# A minibinder on the surface of phosphoglycerate mutase

The starting design is a 77-residue helical minibinder set against the 2,3-diphosphoglycerate-dependent phosphoglycerate mutase of Eubacteriales.

Target sequence: MKLYILRHGETDWNKKRLLQGKSDVPLNKTGRALAKASAVGMKEIPFDLVISSPLERARETAHLVLGEREIPFILDERIEEIGFGEMEGKPWRKTEDFQGDENIYQFFNHPDLYQPPKGAESLTDLAKRCADFMQDICHRPELEEKTILIATHGAATRGLLNSLRDWKIEDFWGGRVAPNCGVAIVESHHGQAKLIAENITYY

Starting binder: PSFRELAKALDKDDEEVMKEIIEEDENGEFNAIDHQEMKQILIELVMENEDWDFEELRRISNMTEEELIEIVRELLE

A model of the two together, with the target as the first chain:
């Protein structure tokens, strides 16, 4: 089994530095252009199946990467972005100085100190649903010989990759956030999955 | 076009973010999203130019953090 884990293209909320979470924000012009360019770079990858977050930005990115290819397309809520609850649509970064919500700053820099806002998911809850997804997919005998495109989000990508290693909450990000249209490659043989590469762009 | 030429199109909010990233780097403070932020700003600047191509975007996407920071310093000059 070969998994291509794709973070969605850019949205206007990425550009404006707004927290998106489960809000159904569409791709912007840049995001669509780079997703189309990624289709060219990925045209020789023999995708058998797409599993996508139900959020529009992930679905549209996957469709643009496939181009005209007719590939079975499945939605799975376990690979949605981490929810930010009441902070969705609010800035995570100020342009003047760092006077924003200190708790949101900790999400990227000190995930061990992060306290989820009201209605948000914890990093632990995200990690649990991502690990459940990976364990389920990697143990399906009908998928053992398949090449699968997984369309998802920044924190969800990290949750999926962290399921393949021993990790501590303080190292949730493994050093950096995946780029928009960024790809991680995972190989799985009889439920034994390993990371091959990450933070690749095909545009 | 050079990044210095593209700096004329630099958004004020993007300029403030780049200044914060440079200050964080000088203070030895890591931010997991700063690498993506710098790439996002540079890609948007390049794509606003009618003469851009994918070779330039691919070069930006493959830059190291050190290379990105050097360009960001140039844009702020």
């Amino acid at each position: 089994m070969k998994l291509y884990i794709l973070r969605h293209g850019e949205t206007d909320w990425n550009k404006k530095r707004l927290l998106q979470g489960k809000s159904d924000v569409p791709l912007n012009k840049t995001g669509r252009a780079l997703a189309k360019a990624s289709a060219v770079g990925m045209k020789e990858i023999p995708f058998d199946l797409v599993i996508s977050s139900p959020l529009e930005r992930a679905r549209e990115t996957a469709h643009l990467v496939l181009g005209e290819r007719e590939i079975p397309f499945i939605l799975d809520e376990r690979i949605e972005e981490i929810g930010f609850g009441e902070m969705e649509g609010k800035p995570w970064r100020k342009t003047e100085d760092f006077q924003g919500d200190e708790n949101i700053y900790q999400f990227f820099n000190h995930p061990d100190l992060y306290q989820p806002p009201k209605g948000a998911e914890s990093l632990t809850d995200l990690a649990k649903r991502c690990a459940d997804f990976m364990q389920d997919i990697c143990h399906r005998p009908e998928l053992e010989e398949k090449t699968i495109l997984i369309a998802t989000h920044g924190a969800a990508t990290r949750g999926l990759l962290n399921s393949l290693r021993d990790w501590k909450i303080e190292d949730f990000w493994g050093g950096r956030v995946a780029p928009n249209c960024g790809v991680a490659i995972v190989e799985s043989h009889h439920g034994q999955a390993k990371l091959i590469a990450e933070n690749i762009t095909y545009y | 076009p050079s990044f210095r030429e593209l700096a004329k199109a630099l958004d004020k909010d993007d300029e403030e973010v780049m200044k914060e990233i440079i200050e964080e780097d000088e203070n030895g403070e890591f931010n997991a999203i700063d690498h993506q932020e710098m790439k996002q700003i540079l890609i948007e600047l390049v794509m606003e130019n009618e003469d851009w191509d994918f070779e330039e975007l691919r070069r930006i996407s493959n830059m190291t953090e050190e290379e990105l920071i050097e360009i960001v310093r140039e844009l702020l000059e």

The binder's helix 3 runs through the middle of the interface, from the target's Trp92 and Phe108 to its Thr30 and Leu34. On one side, acidic residues of helix 2 pair with the target's Arg17 and Arg93. On the other, helix 4 rests against the target's Ala37 and Tyr203.

All structures here are predicted, and binding effects are judged from those models rather than measured. Each variant mutates the binder and is compared with the parent, the best design up to that point.

## Along helix 3

What do Gln36→Phe and Met47→Trp do together? Gln36 lies against target Pro179 and hydrogen-bonds to Asn180, while Met47 touches target Thr30 and Leu34.

Result: The variant is predicted to bind much more weakly, and has no reliable placement on the target. Extra bulk or the lost hydrogen bond could be responsible.

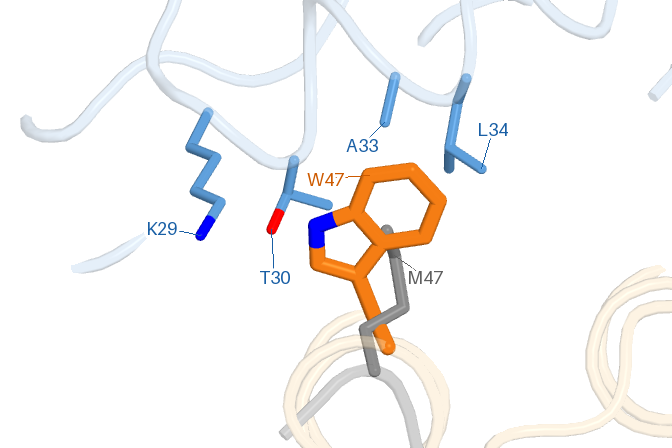
Met47→Trp overlaid on the parent's pose near target Thr30 and Leu34, with the old side chain gray, the new one orange and target residues blue. Here and below, any dashes link polar atoms that lie close in one sampled model; the text counts only contacts that most of the models share.

How about Asn31→His, Ile33→Glu, Glu37→Asp and Glu44→Asp? Asn31 touches target Asn109, and Ile33 meets target Trp92, Phe108 and Val177. Glu37 forms salt bridges with target Arg17 and Arg93, while Glu44 contacts target Glu10, Lys15 and Thr30.

Result: This set is expected to reduce affinity. His31 hydrogen-bonds to target Asn109 and Asp37 keeps the salt bridges, but Asp44 retains only an awkward proximity to acidic target Glu10. Glu33 puts a charge among greasy side chains, a plausible cost, though none is isolated.

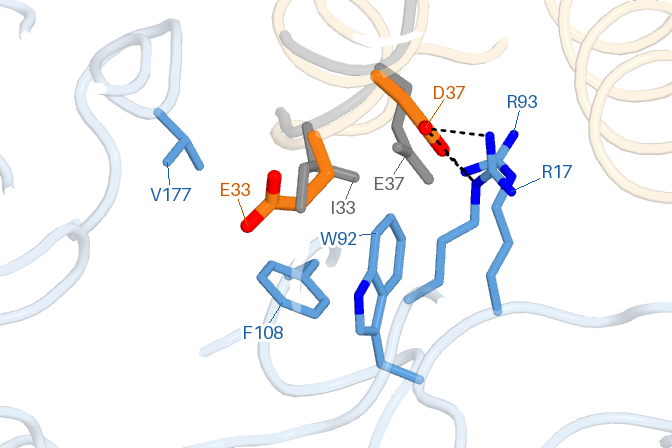
Glu37→Asp and Ile33→Glu beside target Arg17, Trp92, Arg93, Phe108 and Val177.

What follows from Ala32→Ser, Glu37→Asn, Glu44→Tyr and Leu57→Met? Ala32 sits against target Trp173 and Arg176, and Leu57 against target Tyr203. Glu37 pairs with target Arg17 and Arg93, and Glu44 hydrogen-bonds to target Thr30.

Result: A much weaker binder is expected, with no dependable docked arrangement. Removing the charge at position 37 is one suspect among several.

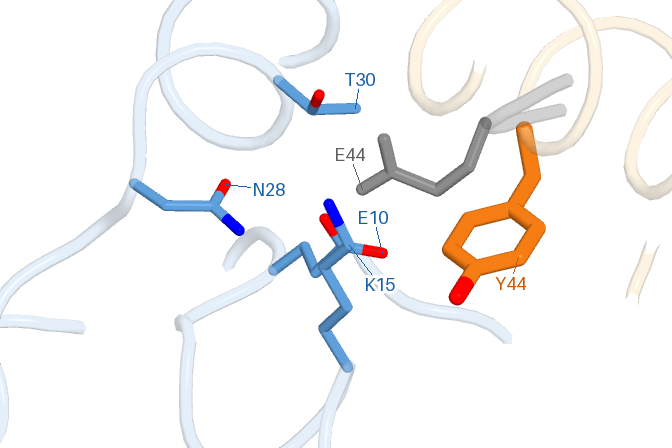
Glu44→Tyr near target Glu10, Lys15, Asn28 and Thr30.

## Where helices 3 and 4 meet the target

What happens with Ile33→Asn and Leu57→Ala? Ile33 occupies the target's Trp92, Phe108 and Val177 patch, and Leu57 leans on target Tyr203.

Result: The pair is predicted to bind more tightly and becomes the parent. Asn33 keeps the same neighbors, while Ala57 only grazes target Leu34 and Tyr203. Binder Glu44 gains a salt bridge to target Lys15, and binder Phe30 reaches target Arg176. The trimmed side chain may let the binder settle differently, but either mutation could be responsible.

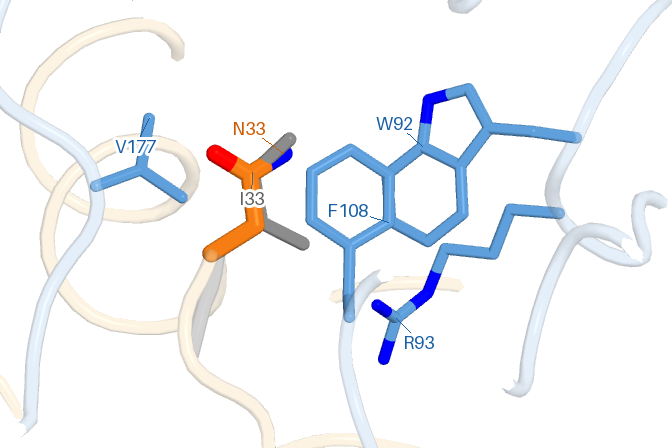
Ile33→Asn among target Trp92, Arg93, Phe108 and Val177.

What about Ile21→Phe, Gln40→Met, Glu44→Asp and Arg58→Ala? Ile21 brushes target Arg93. Gln40 touches target Glu10 and hydrogen-bonds to the Asn14 backbone, Glu44 bonds with target Lys15 and Thr30, and Arg58 hydrogen-bonds to the backbone of target Tyr203.

Result: This variant is expected to be a stronger binder, and all four mutations carry forward. Met40 spreads across target Glu10, Asn14 and Lys15, and Ala58 still touches target Tyr203. Phe21 makes no lasting contact, and Asp44 gives up its predecessor's bonds. Methionine's flexible, nonpolar chain may outweigh those losses, though it is not tested alone.

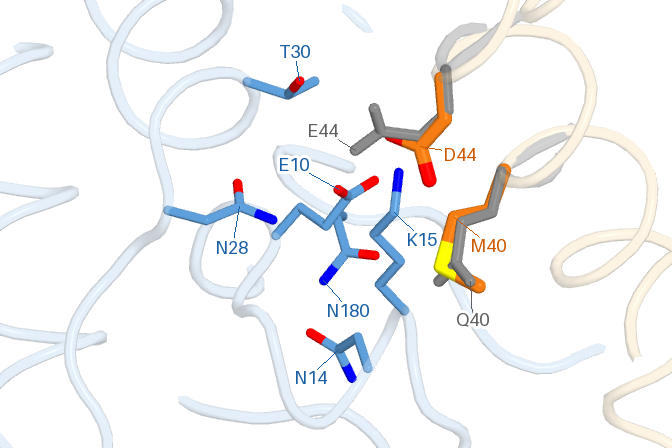
Glu44→Asp and Gln40→Met near target Glu10, Asn14, Lys15 and Thr30.

## Around the target's arginines

Do Val17→Ile and Glu65→Asp matter? Val17 lies against target Arg17 and Arg93, and Glu65 forms a salt bridge with target Arg176.

Result: Predicted binding is about the same, so the parent stays. Both replacements preserve the chemistry and the partners of the originals, which probably explains the tie.

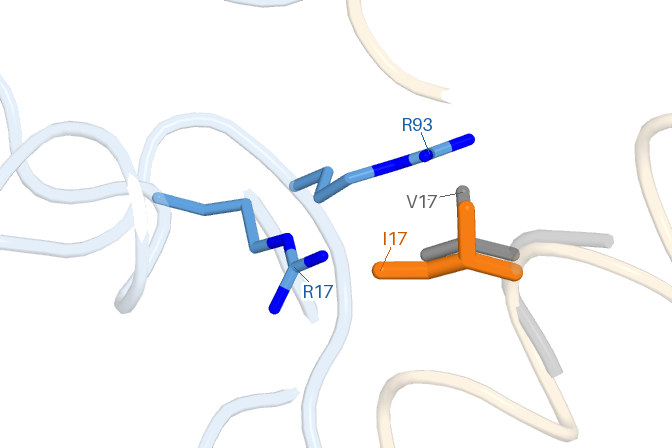
Val17→Ile beside target Arg17 and Arg93.

What does Gln36→Trp do alone? The parent's glutamine touches target Pro179 and hydrogen-bonds to Asn180.

Result: It is predicted to bind far worse. Trp36 still meets target Pro179 but loses the hydrogen bond, and binder Asn31 and Ala32 lose contacts with target Phe108. The large ring may push the neighboring loop out of position.

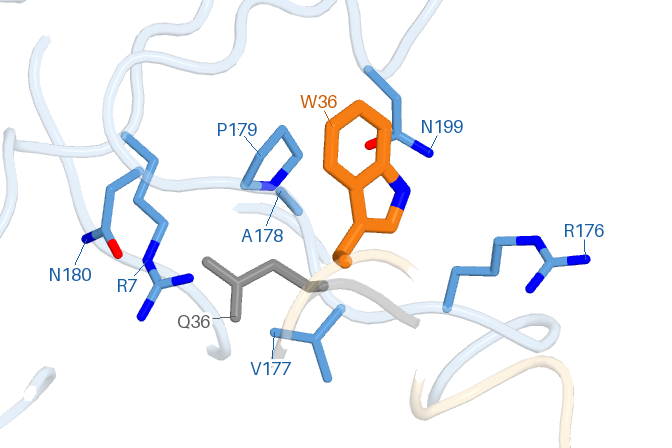
Gln36→Trp near target Arg7, Pro179 and Asn180.

And Asp14→Tyr with Glu37→Leu? Both original residues form salt bridges with target Arg17, and Glu37 also pairs with target Arg93.

Result: The mutations are expected to reduce affinity sharply, and the model finds no convincing pose. Neither replacement can complement a positive charge, which is the likely problem.

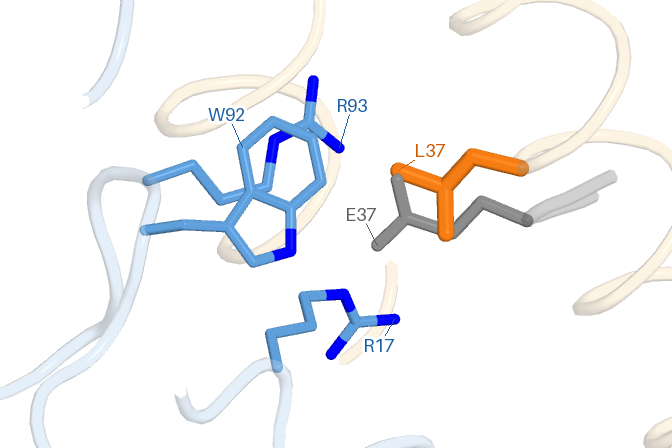
Glu37→Leu overlaid on the parent's pose, with target Arg17, Trp92 and Arg93.

What if the only mutation is Glu37→Trp? It replaces the carboxylate that links target Arg17 and Arg93.

Result: The variant is predicted to bind more weakly. Trp37 rests against target Arg17 and Trp92 and hydrogen-bonds to the Lys15 backbone. The position's salt bridges disappear, as does the one from binder Asp14 to target Arg17. Aromatic contact seems an incomplete substitute for charge pairing.

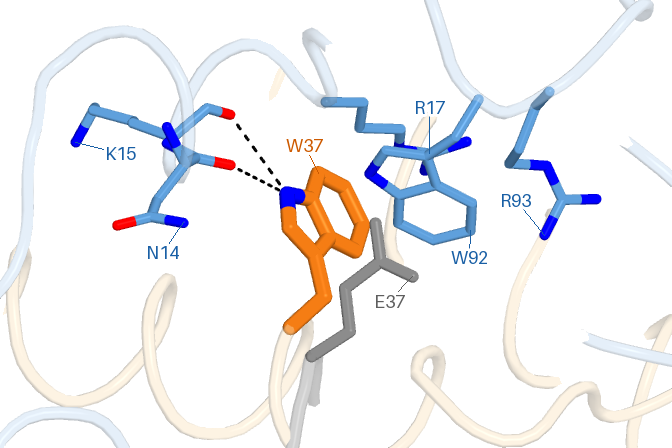
Glu37→Trp among target Lys15, Arg17, Trp92 and Arg93.

How do Lys12→Tyr and Gln36→Asp fare? Lys12 only skims target Glu96, while Gln36 engages target Pro179 and Asn180.

Result: A weaker binder is expected. Tyr12 settles against target Glu96, and Asp36 trades the glutamine's contacts for a salt bridge with target Arg176. Binder His35 loses its hydrogen bond to that arginine, and binder Asp34 its bridge to target Arg93. The new charge pair may come at the expense of existing interactions.

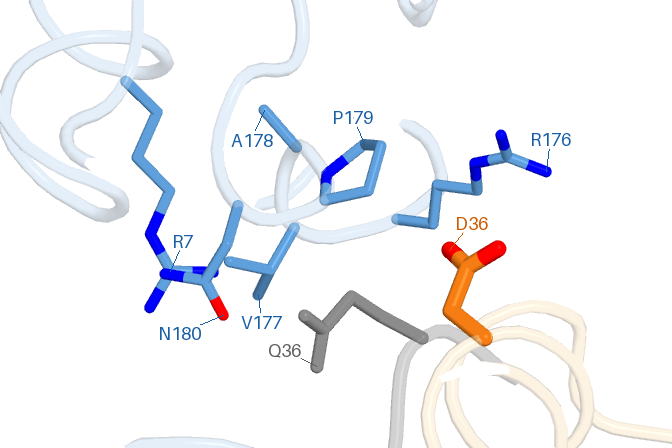
Gln36→Asp near target Arg7, Arg176, Pro179 and Asn180.

What is the effect of Lys39→Gln? This helix 3 lysine has no persistent contact with the target.

Result: The mutation is expected to enhance affinity, and it joins the parent. Gln39 lightly touches target Arg176 and Pro179. Binder Gln36 shifts its hydrogen bond from target Asn180 to Arg7, and binder Glu24 regains a bridge to target Arg93, although Glu65 loses its bridge to target Arg176. Removing a positive charge near that arginine may relieve repulsion.

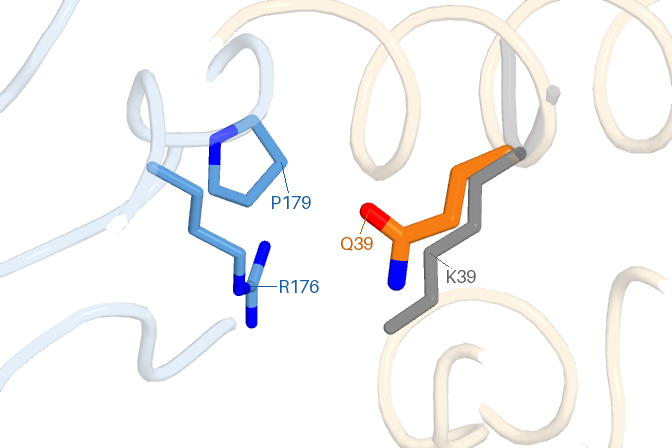
Lys39→Gln beside target Arg176 and Pro179.

## Helix 4 and the start of helix 3

What comes of Glu20→Thr, Gln36→Pro, Phe54→Met and Ala58→Leu? Glu20 pairs with target Arg93, and Gln36 contacts target Arg7 and Val177. Phe54 covers target Ala33, Leu34 and Ala37, and Ala58 touches target Tyr203.

Result: The combination is predicted to bind much worse, with no trustworthy position on the target. Proline could distort helix 3, but the lost charge and altered packing may also contribute.

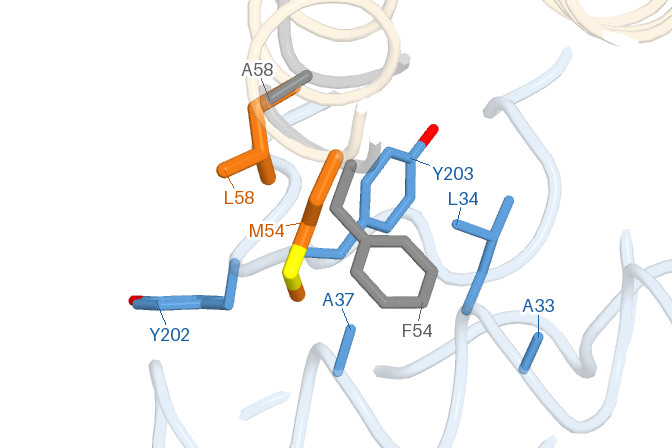
Phe54→Met and Ala58→Leu overlaid on the parent's pose, near target Ala33, Leu34, Ala37 and Tyr203.

What about Phe54→Val by itself? The ring lies across the target helix carrying Ala33, Leu34 and Ala37.

Result: The variant is expected to be a far weaker binder. Val54 reaches only target Ala37, and distant contacts vanish too, including the bond from binder Gln36 to target Arg7. A surface of small alanines probably needs a broad side chain to cover it and steady the binder.

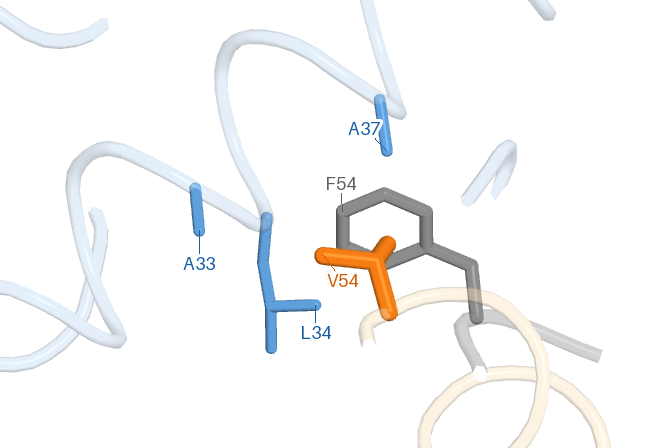
Phe54→Val against target Ala33, Leu34 and Ala37.

How does the interface respond to Asp13→Val and Asp34→Tyr? Asp13 makes glancing contact with target Arg17, and Asp34 forms a salt bridge with target Arg93.

Result: The pair is predicted to bind much more weakly. Val13 has no stable partner, and Tyr34 lies against target Trp92, which binder Asn33 no longer touches. Binder Glu24 also loses its bridge to target Arg93. Disrupting the acidic cluster around that arginine is a likely cause.

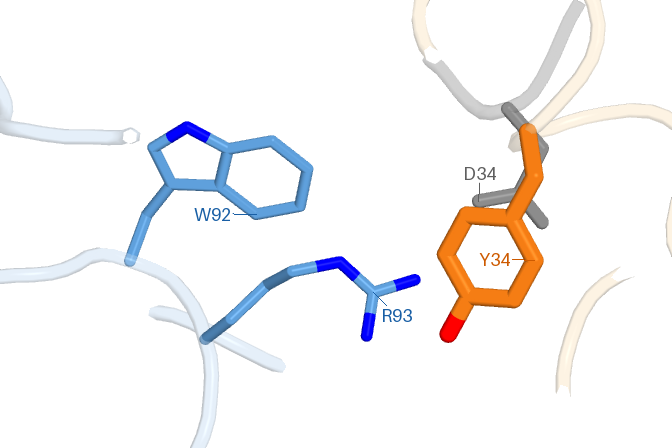
Asp34→Tyr beside target Trp92 and Arg93.

What happens when Val17→Ile accompanies Gln36→Trp? Val17 touches target Arg17 and Arg93, and Gln36 now hydrogen-bonds to target Arg7.

Result: These mutations are expected to reduce affinity greatly, and no clear binding mode emerges. The earlier variants point toward the tryptophan, since Ile17 appeared in a tie while Trp36 alone brought a large predicted loss.

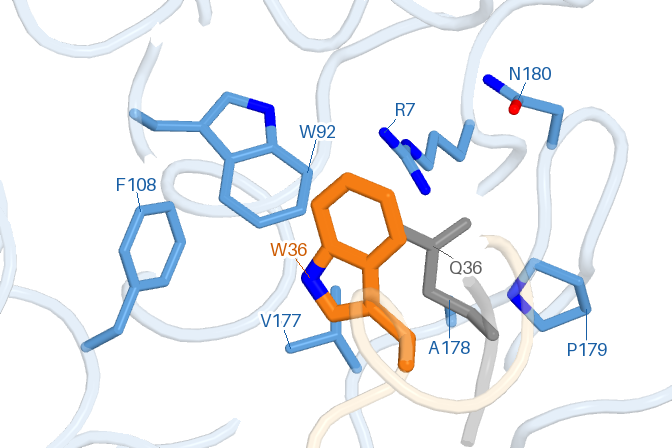
Gln36→Trp near target Arg7, Val177, Pro179 and Asn180.

## What this target wants

The best design carries Ile21→Phe, Ile33→Asn, Lys39→Gln, Gln40→Met, Glu44→Asp, Leu57→Ala and Arg58→Ala. It is predicted to bind much more tightly than the starting design, with a confidently modelled interface.

Final binder: PSFRELAKALDKDDEEVMKEFIEEDENGEFNANDHQEMQMILIDLVMENEDWDFEEAARISNMTEEELIEIVRELLE

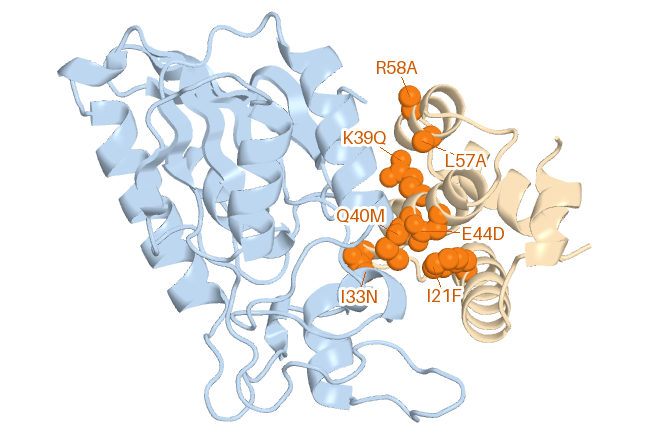
The final complex, with the target pale blue, the binder pale orange and side chains that differ from the start as orange spheres.

The predictions favor acidic binder residues facing target Arg17 and Arg93, particularly Glu37, supported by Asp14, Glu20, Glu24 and Asp34. They favor glutamine at binder position 36, where it can hydrogen-bond to target Arg7 or Asn180, and neutral glutamine over lysine at 39. Binder position 54 appears to need a broad hydrophobic side chain such as phenylalanine over target Ala33, Leu34 and Ala37. Asn33, Met40 and the small alanines at 57 and 58 also belong to the favored binder, though each arrived with other mutations.

The models argue against bulky rings at binder position 36, shrinking Phe54 to valine, and exchanging the acids around the target's arginines for hydrophobic side chains.